Redesigning an antibody against an Ada metal-binding domain protein

The target was an Ada DNA repair metal-binding domain-containing protein, or possibly a single domain of it: MTPARTYTLLSAAGSYSSTTPGTLGGHRRSRIYGRLDCPSALRAIARGGYVQHRVFFADESTAVEAGYRPCGVCMREAYAAWKRAAR

The starting design was an antibody Fv with heavy and light variable domains: VH: QVQLVESGGGVVQPGRSLRLSCAASGFTFSDYFMHWVRQAPGKGLEWVALIIFDNGIKYYSDSVKGRFTISRDNSKNTLYLQLKSLRPDDTAVYYCVGQDAYSTGSFDFHWGQGTLVTVSS VL: DIQMTQSPSSLSASIGDRVTITCRASRHIDDDLNWYQHKPGRAPKLLIYEASKLQAGVPSRFSGSGSGTDFTFTISSLQPEDFATYYCQQGVSTPWAFGGGTKVDIK

Modelled complex:
Amino acid sequence: MTPARTYTLLSAAGSYSSTTPGTLGGHRRSRIYGRLDCPSALRAIARGGYVQHRVFFADESTAVEAGYRPCGVCMREAYAAWKRAAR
Amino acid sequence: QVQLVESGGGVVQPGRSLRLSCAASGFTFSDYFMHWVRQAPGKGLEWVALIIFDNGIKYYSDSVKGRFTISRDNSKNTLYLQLKSLRPDDTAVYYCVGQDAYSTGSFDFHWGQGTLVTVSS
Amino acid sequence: DIQMTQSPSSLSASIGDRVTITCRASRHIDDDLNWYQHKPGRAPKLLIYEASKLQAGVPSRFSGSGSGTDFTFTISSLQPEDFATYYCQQGVSTPWAFGGGTKVDIK
Repeated sequence: MTPARTYTLLSAAGSYSSTTPGTLGGHRRSRIYGRLDCPSALRAIARGGYVQHRVFFADESTAVEAGYRPCGVCMREAYAAWKRAAR
Repeated sequence: QVQLVESGGGVVQPGRSLRLSCAASGFTFSDYFMHWVRQAPGKGLEWVALIIFDNGIKYYSDSVKGRFTISRDNSKNTLYLQLKSLRPDDTAVYYCVGQDAYSTGSFDFHWGQGTLVTVSS
Repeated sequence: DIQMTQSPSSLSASIGDRVTITCRASRHIDDDLNWYQHKPGRAPKLLIYEASKLQAGVPSRFSGSGSGTDFTFTISSLQPEDFATYYCQQGVSTPWAFGGGTKVDIK
């Protein structure tokens, strides 16, 4: 029997353990979050450098509260809203 | 316990095909990016291919591009490598390697024990 | 593509010796470098990641240093179980690039 897996997620309060995987991914240096299947993020993972800075969020509000902005490629509506609010 | 077990290796003539399999157990297979890495006799390690989460995104080394196809079946916890148009310089031990897609800042890879492919007349 | 030049290709050493192996990357890779030990008939074993970080369960006689393009791997006091081939690897991007390996033999 395989033991139940845990996942490390990020919040504004720091990292924590969860039995549920994150629904969004992020990059610690750029502070951008997006879908786990974002083509740009997956290409960066395959080409390297991205994995060691990758973080995971339970949901979008958690990512935003942690100071991350939405990806302009895979989350276009959220990104447009973020740009308006940032002014 | 984590295991990766390769199979399907053997002796084949140049120009022929083989299909390698890698059976995974002891971890959540669908959480992993999967690689093939090979080592020719008396040579170093050479990366061959990568498949992300599902069959949609795949990457190949230039030495095998167009001839090899990586695939996976997450319902069977199995990784595959289809080797076509085999050449003598494809002779190697082939390893499957699991990379945790949800790991943060870690390079914890799981390696299989390898399966030998020999391409000769 | 990144190429890794590893030296020496082989060396002979006695138990208790200090062993040093070097790798040079063809371009700047920050600290994105791993070191592996490989024994015939076994899977490669990760020893050092991110140039200098020791993998869990690996003895402290193994160490790594460097950043950018020049990296060094050291065994401070060689033990009988350390006779193997060692590889450096640029390991966070594809294609992964491995050094040519260093075979460490008994003198």

The site combined a helical stretch of the target, around Leu42 to Gln52, with a patch formed by Arg5, Tyr7, Pro21, Leu36 and Phe56. Numbering runs sequentially along each chain, without an antibody scheme, and antibody residues are labelled heavy or light. All structures and outcomes here come from a structural model and, though plausible, have not been checked by experiment.

At the start, heavy Asp31 and Asp100 formed salt bridges with target Arg5, while heavy Tyr102 and Thr104 lay against the neighbouring patch. Heavy Phe33, Ile52, Ile57 and Tyr59 covered the helical stretch, and light residues 92 to 94 hydrogen bonded to its backbone. Each candidate was made from the working design, the best so far, and compared with it.

The first candidate, heavy Tyr102Thr/light Ser93Leu, was predicted to bind more weakly. Heavy Tyr102, in CDR-H3, had rested against target Tyr7, Pro21, Leu36 and Phe56, and light Ser93, in CDR-L3, had hydrogen bonded to the backbone of target Arg47. Threonine is much shorter than tyrosine and leucine has no hydroxyl, so either could have mattered. The model could not place the variant reliably.

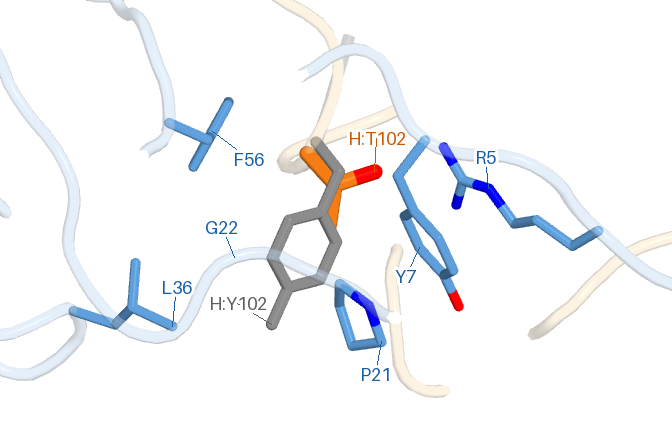
Heavy Tyr102Thr laid onto the earlier pose near target Tyr7, Pro21, Leu36 and Phe56, with the old side chain gray, the new one orange and the target blue. In every panel, a dashed line is a polar contact in that particular model; only those that persist from model to model count as bonds in the text.

With heavy Gly26Asp/Tyr102Leu, computed binding went down. Heavy Gly26, in CDR-H1, had only grazed target Thr2, while leucine put a branched side chain in place of the well-packed ring at heavy 102. No dependable pose emerged to show which mattered.

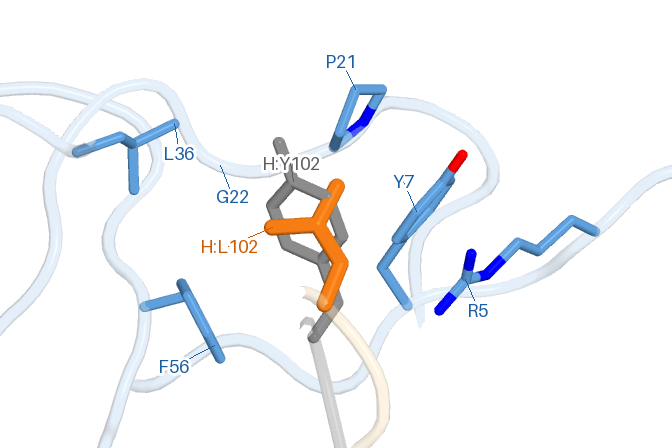
Heavy Tyr102Leu beside target Tyr7, Pro21, Leu36 and Phe56.

Heavy Thr104Tyr, on its own, decreased predicted affinity. This CDR-H3 threonine had touched target Phe56. A large ring may have been hard to fit with the loop as it then lay, but the variant's position was too uncertain to confirm that.

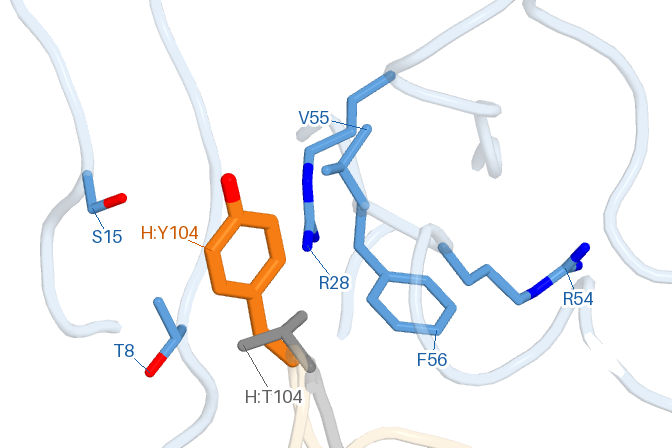
Heavy Thr104Tyr with target Thr8, Arg28, Val55 and Phe56.

Heavy Phe27Gln left computed binding about the same. The CDR-H1 phenylalanine had brushed target Thr2, and the glutamine brushed target Arg5, as befits a position at the rim. Heavy Thr104 also lost touch with target Phe56, at no evident net cost.

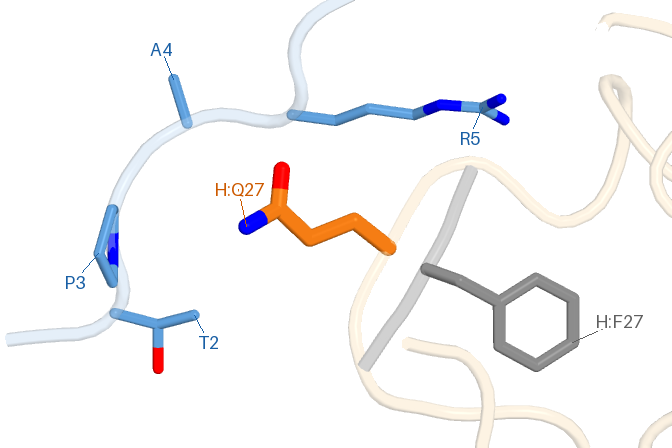
Heavy Phe27Gln near target Thr2 and Arg5, with the old antibody laid onto the new pose.

For heavy Tyr102Leu/light Ser93Leu/light Thr94Gln, predicted affinity fell. The ring at heavy 102 and the hydroxyl at light 93 were both gone. Light Thr94 had bonded to target Ala46 backbone to backbone, which glutamine could do in principle, but there was no trustworthy structure to check.

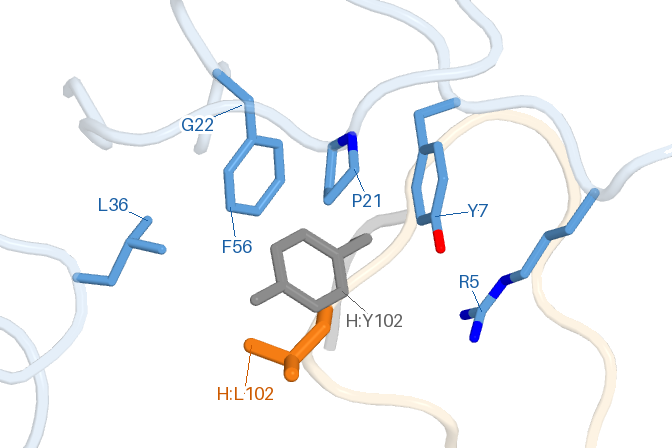
Heavy Tyr102Leu among target Arg5, Tyr7, Pro21 and Phe56.

Heavy Phe33Thr/Gly105Leu was predicted to bind more weakly. Heavy Phe33, in CDR-H1, had packed against target Ile45, and heavy Gly105, in CDR-H3, had sat just within reach of target Val51 and Gln52. Shrinking the first may have removed useful hydrophobic cover, and enlarging the second may have crowded the loop. The pose was left unresolved.

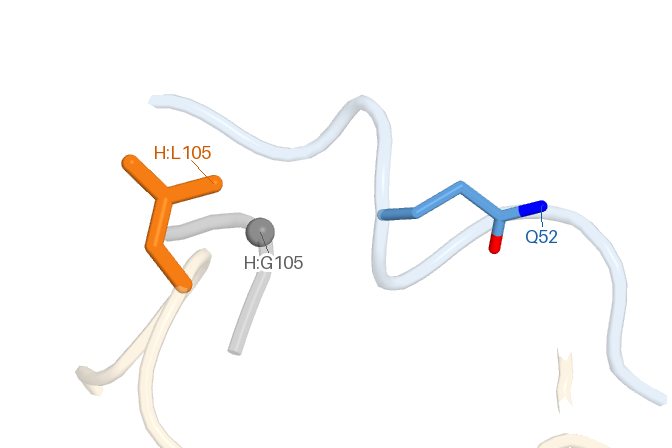
Heavy Gly105Leu next to target Gln52.

Heavy Tyr102Glu/Thr104Tyr lowered computed binding. Both original residues had touched target Phe56, and the variant could not be placed with confidence. A carboxylate seems ill suited to a largely nonpolar patch, although the tyrosine at heavy 104 had already been unfavorable alone.

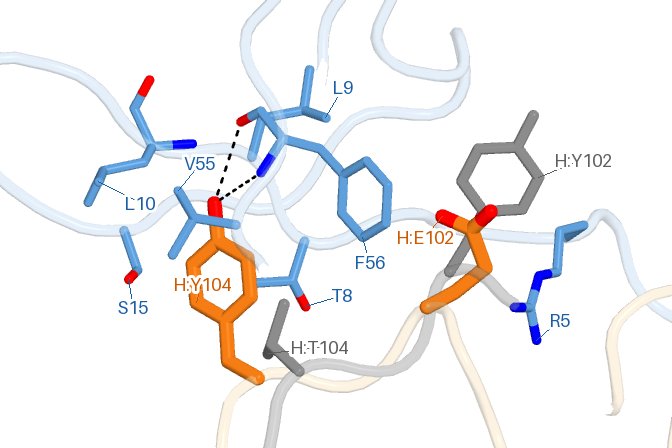
Heavy Tyr102Glu and Thr104Tyr with target Arg5, Thr8, Val55 and Phe56.

Predicted affinity with heavy Tyr59Ala/Thr104Trp decreased. Alanine removed the CDR-H2 ring that had covered target Ala46, and tryptophan added bulk where threonine had met target Phe56. Either could explain the result, and again the model settled on no clear arrangement.

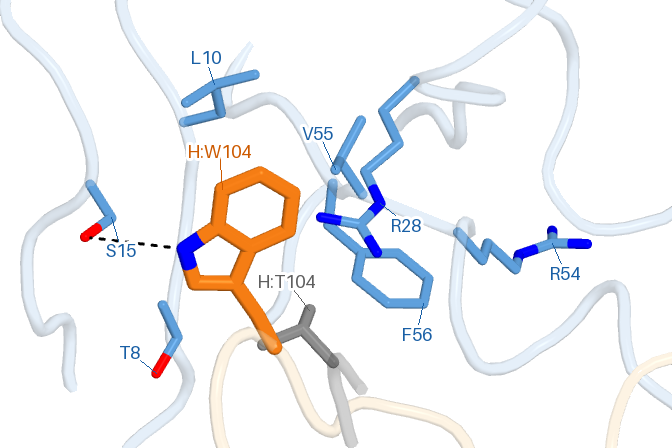
Heavy Thr104Trp near target Thr8, Arg28, Val55 and Phe56.

Heavy Thr28Tyr/Gly105His made little difference to computed binding. In CDR-H1, heavy Thr28 had scarcely reached target Arg5, whereas the tyrosine packed against both Thr2 and Arg5. The histidine kept no consistent contact, giving up the glycine's faint ones with target Val51 and Gln52. The substitutions may have offset each other or both been neutral, and the starting sequence remained the working design.

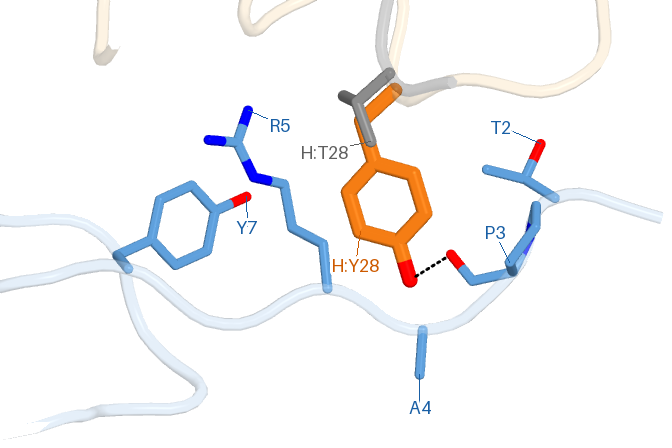
Heavy Thr28Tyr alongside target Thr2, Pro3 and Arg5.

Heavy Tyr102Met increased predicted affinity and became the working design. Of the tyrosine's partners, the methionine kept only target Tyr7, and heavy Thr104 left target Phe56. However, heavy Ser103 gained a hydrogen bond to the backbone of target Thr8. A flexible, unbranched side chain may have let CDR-H3 settle against that strand while still covering Tyr7, something the branched or charged replacements might do less well.

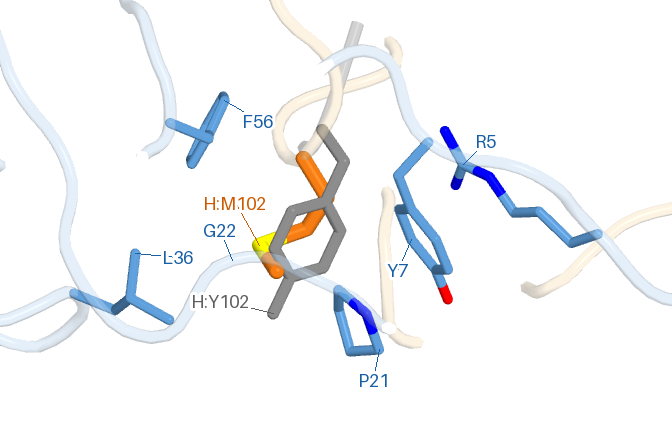
Heavy Tyr102Met with target Tyr7, Pro21, Leu36 and Phe56.

Light Asp32Gln sent computed binding down. The CDR-L1 aspartate had hydrogen bonded to target Gln52, which the longer, neutral glutamine only skimmed. Heavy Met102 picked up target Phe56, but heavy Ser103 lost its bond to target Thr8 and heavy Phe107 came away from target Gln52. The aspartate may therefore have helped to position CDR-H3.

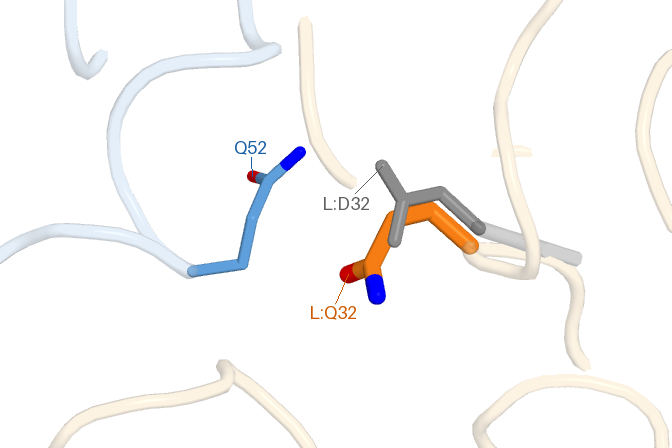
Light Asp32Gln and target Gln52, with the old antibody laid onto the new pose.

Heavy Met102Thr was predicted to bind more weakly. The threonine hydrogen bonded to target Arg5 but gave up the packing against target Tyr7. Nonpolar reach apparently mattered more here than another polar link to an arginine already paired with aspartates.

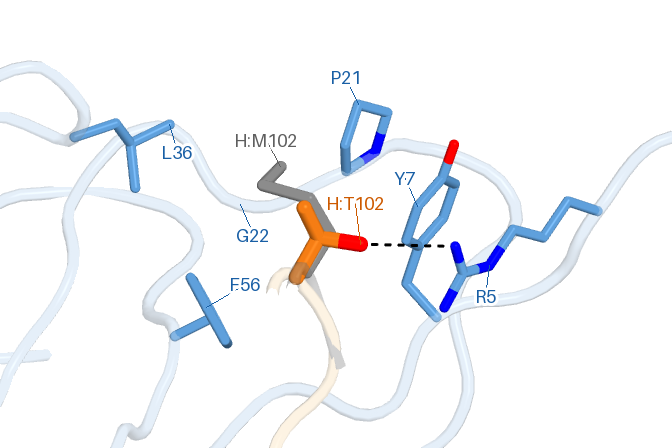
Heavy Met102Thr near target Arg5 and Tyr7.

With heavy Thr104Tyr/light Ser93Lys, predicted affinity increased greatly, and both substitutions were carried forward. In the methionine-bearing design, heavy Thr104 had packed against target Thr8 and Val55 and hydrogen bonded to the backbones of Thr8 and Phe56. The tyrosine kept that packing and the backbone-to-backbone bond with Thr8. It lost the other bonds but reached target Arg28, both lying against it and hydrogen bonding to it, as a hydroxyl-bearing ring can. Light Lys93 packed against target Gly48, much as the serine had by then.

The same tyrosine had lowered computed binding in the starting design. Heavy Met102 may have repositioned the loop to make room for it, but light Lys93 arrived alongside, so the gain cannot be assigned to the tyrosine alone.

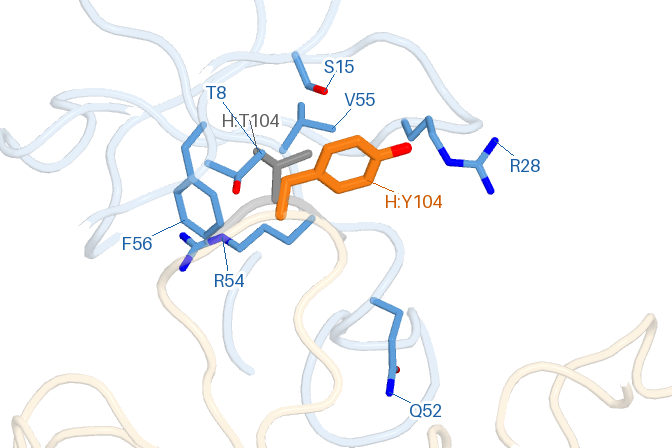
Heavy Thr104Tyr among target Thr8, Arg28, Val55 and Phe56.

Heavy Asp100Phe/heavy Tyr104Glu/light Asp32Phe brought computed binding down sharply, leaving no credible pose. Phenylalanine could not keep the salt bridge from heavy Asp100 to target Arg5, and glutamate lacked the ring that had met target Thr8, Arg28 and Val55. Light Asp32 by now only grazed target His53. The heavy substitutions look the likelier causes, though none was tested separately.

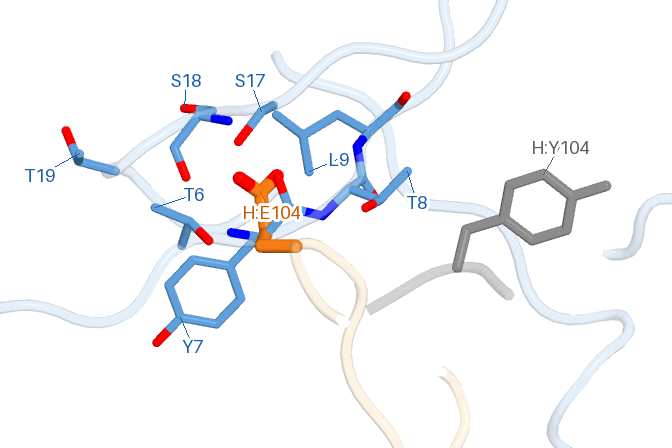
Heavy Tyr104Glu laid onto the earlier pose, near target Thr6, Tyr7, Thr8 and Leu9.

Heavy Thr28Val/heavy Tyr59Phe/light Asp30Gln was predicted to bind more tightly and became the working design. Heavy Val28 packed against target Thr2, Pro3 and Arg5, where threonine had hardly made contact. Heavy Phe59 covered target Ala46 and Arg47 as tyrosine had, suggesting that the hydroxyl was dispensable. Light Gln30, in CDR-L1, gave up a salt bridge with target Arg29 and barely reached it. Elsewhere, heavy Ile57 gained contact with target Pro39, heavy Tyr104 met target His53, and heavy Gly105 formed a backbone bond with target Gln52. This broader fit may have outweighed the lost charge pair, but no single substitution can be credited.

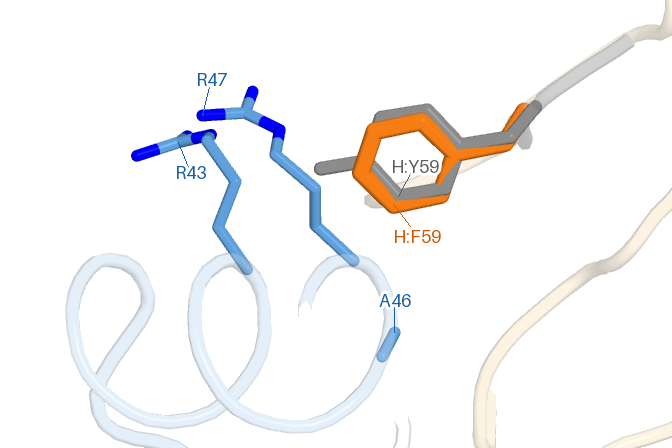
Heavy Tyr59Phe against target Arg43, Ala46 and Arg47.

That candidate was the best overall, with a confidently modelled interface and far higher predicted affinity than the start. It carried heavy Thr28Val/Tyr59Phe/Tyr102Met/Thr104Tyr and light Asp30Gln/Ser93Lys: VH: QVQLVESGGGVVQPGRSLRLSCAASGFVFSDYFMHWVRQAPGKGLEWVALIIFDNGIKFYSDSVKGRFTISRDNSKNTLYLQLKSLRPDDTAVYYCVGQDAMSYGSFDFHWGQGTLVTVSS VL: DIQMTQSPSSLSASIGDRVTITCRASRHIQDDLNWYQHKPGRAPKLLIYEASKLQAGVPSRFSGSGSGTDFTFTISSLQPEDFATYYCQQGVKTPWAFGGGTKVDIK

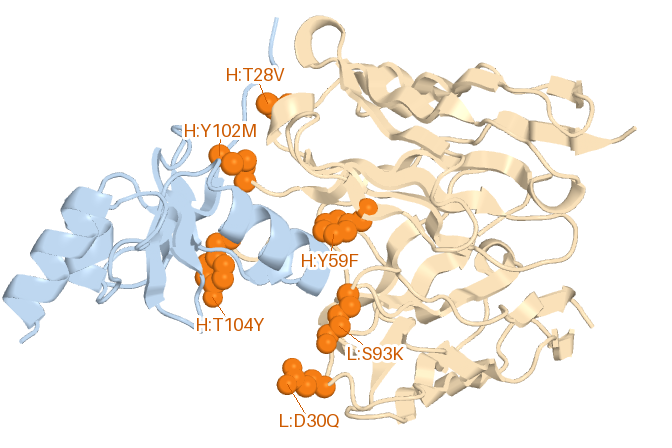
The final complex, with the target pale blue, the antibody pale orange and side chains that differ from the start as orange spheres.

For this target, the predictions favor acidic residues at heavy 31 and 100 to meet target Arg5, and a flexible nonpolar side chain at heavy 102 against target Tyr7. They favor backbone bonding from heavy 103 to 105 with target Thr8 and Gln52. Tyrosine at heavy 104 reaches target Arg28, but was favored only alongside heavy Met102 and light Lys93. The target's helical stretch, from Pro39 to Val51, suits hydrophobic cover from heavy 33, 50, 52, 53, 57 and 59, with the backbone of light 92 and 94 bonding to target Gly49 and Arg47. At the rim, heavy 27 tolerated glutamine and heavy 28 accommodated nonpolar packing.

The predictions argue against threonine at heavy 102, glutamine at light 32, and tyrosine at heavy 104 in the otherwise unchanged antibody. More tentatively, since these were only tried in combination, they disfavor leucine at heavy 102 or light 93, glutamate at heavy 102 or 104, small side chains at heavy 33 or 59, and removing the charge at heavy 100.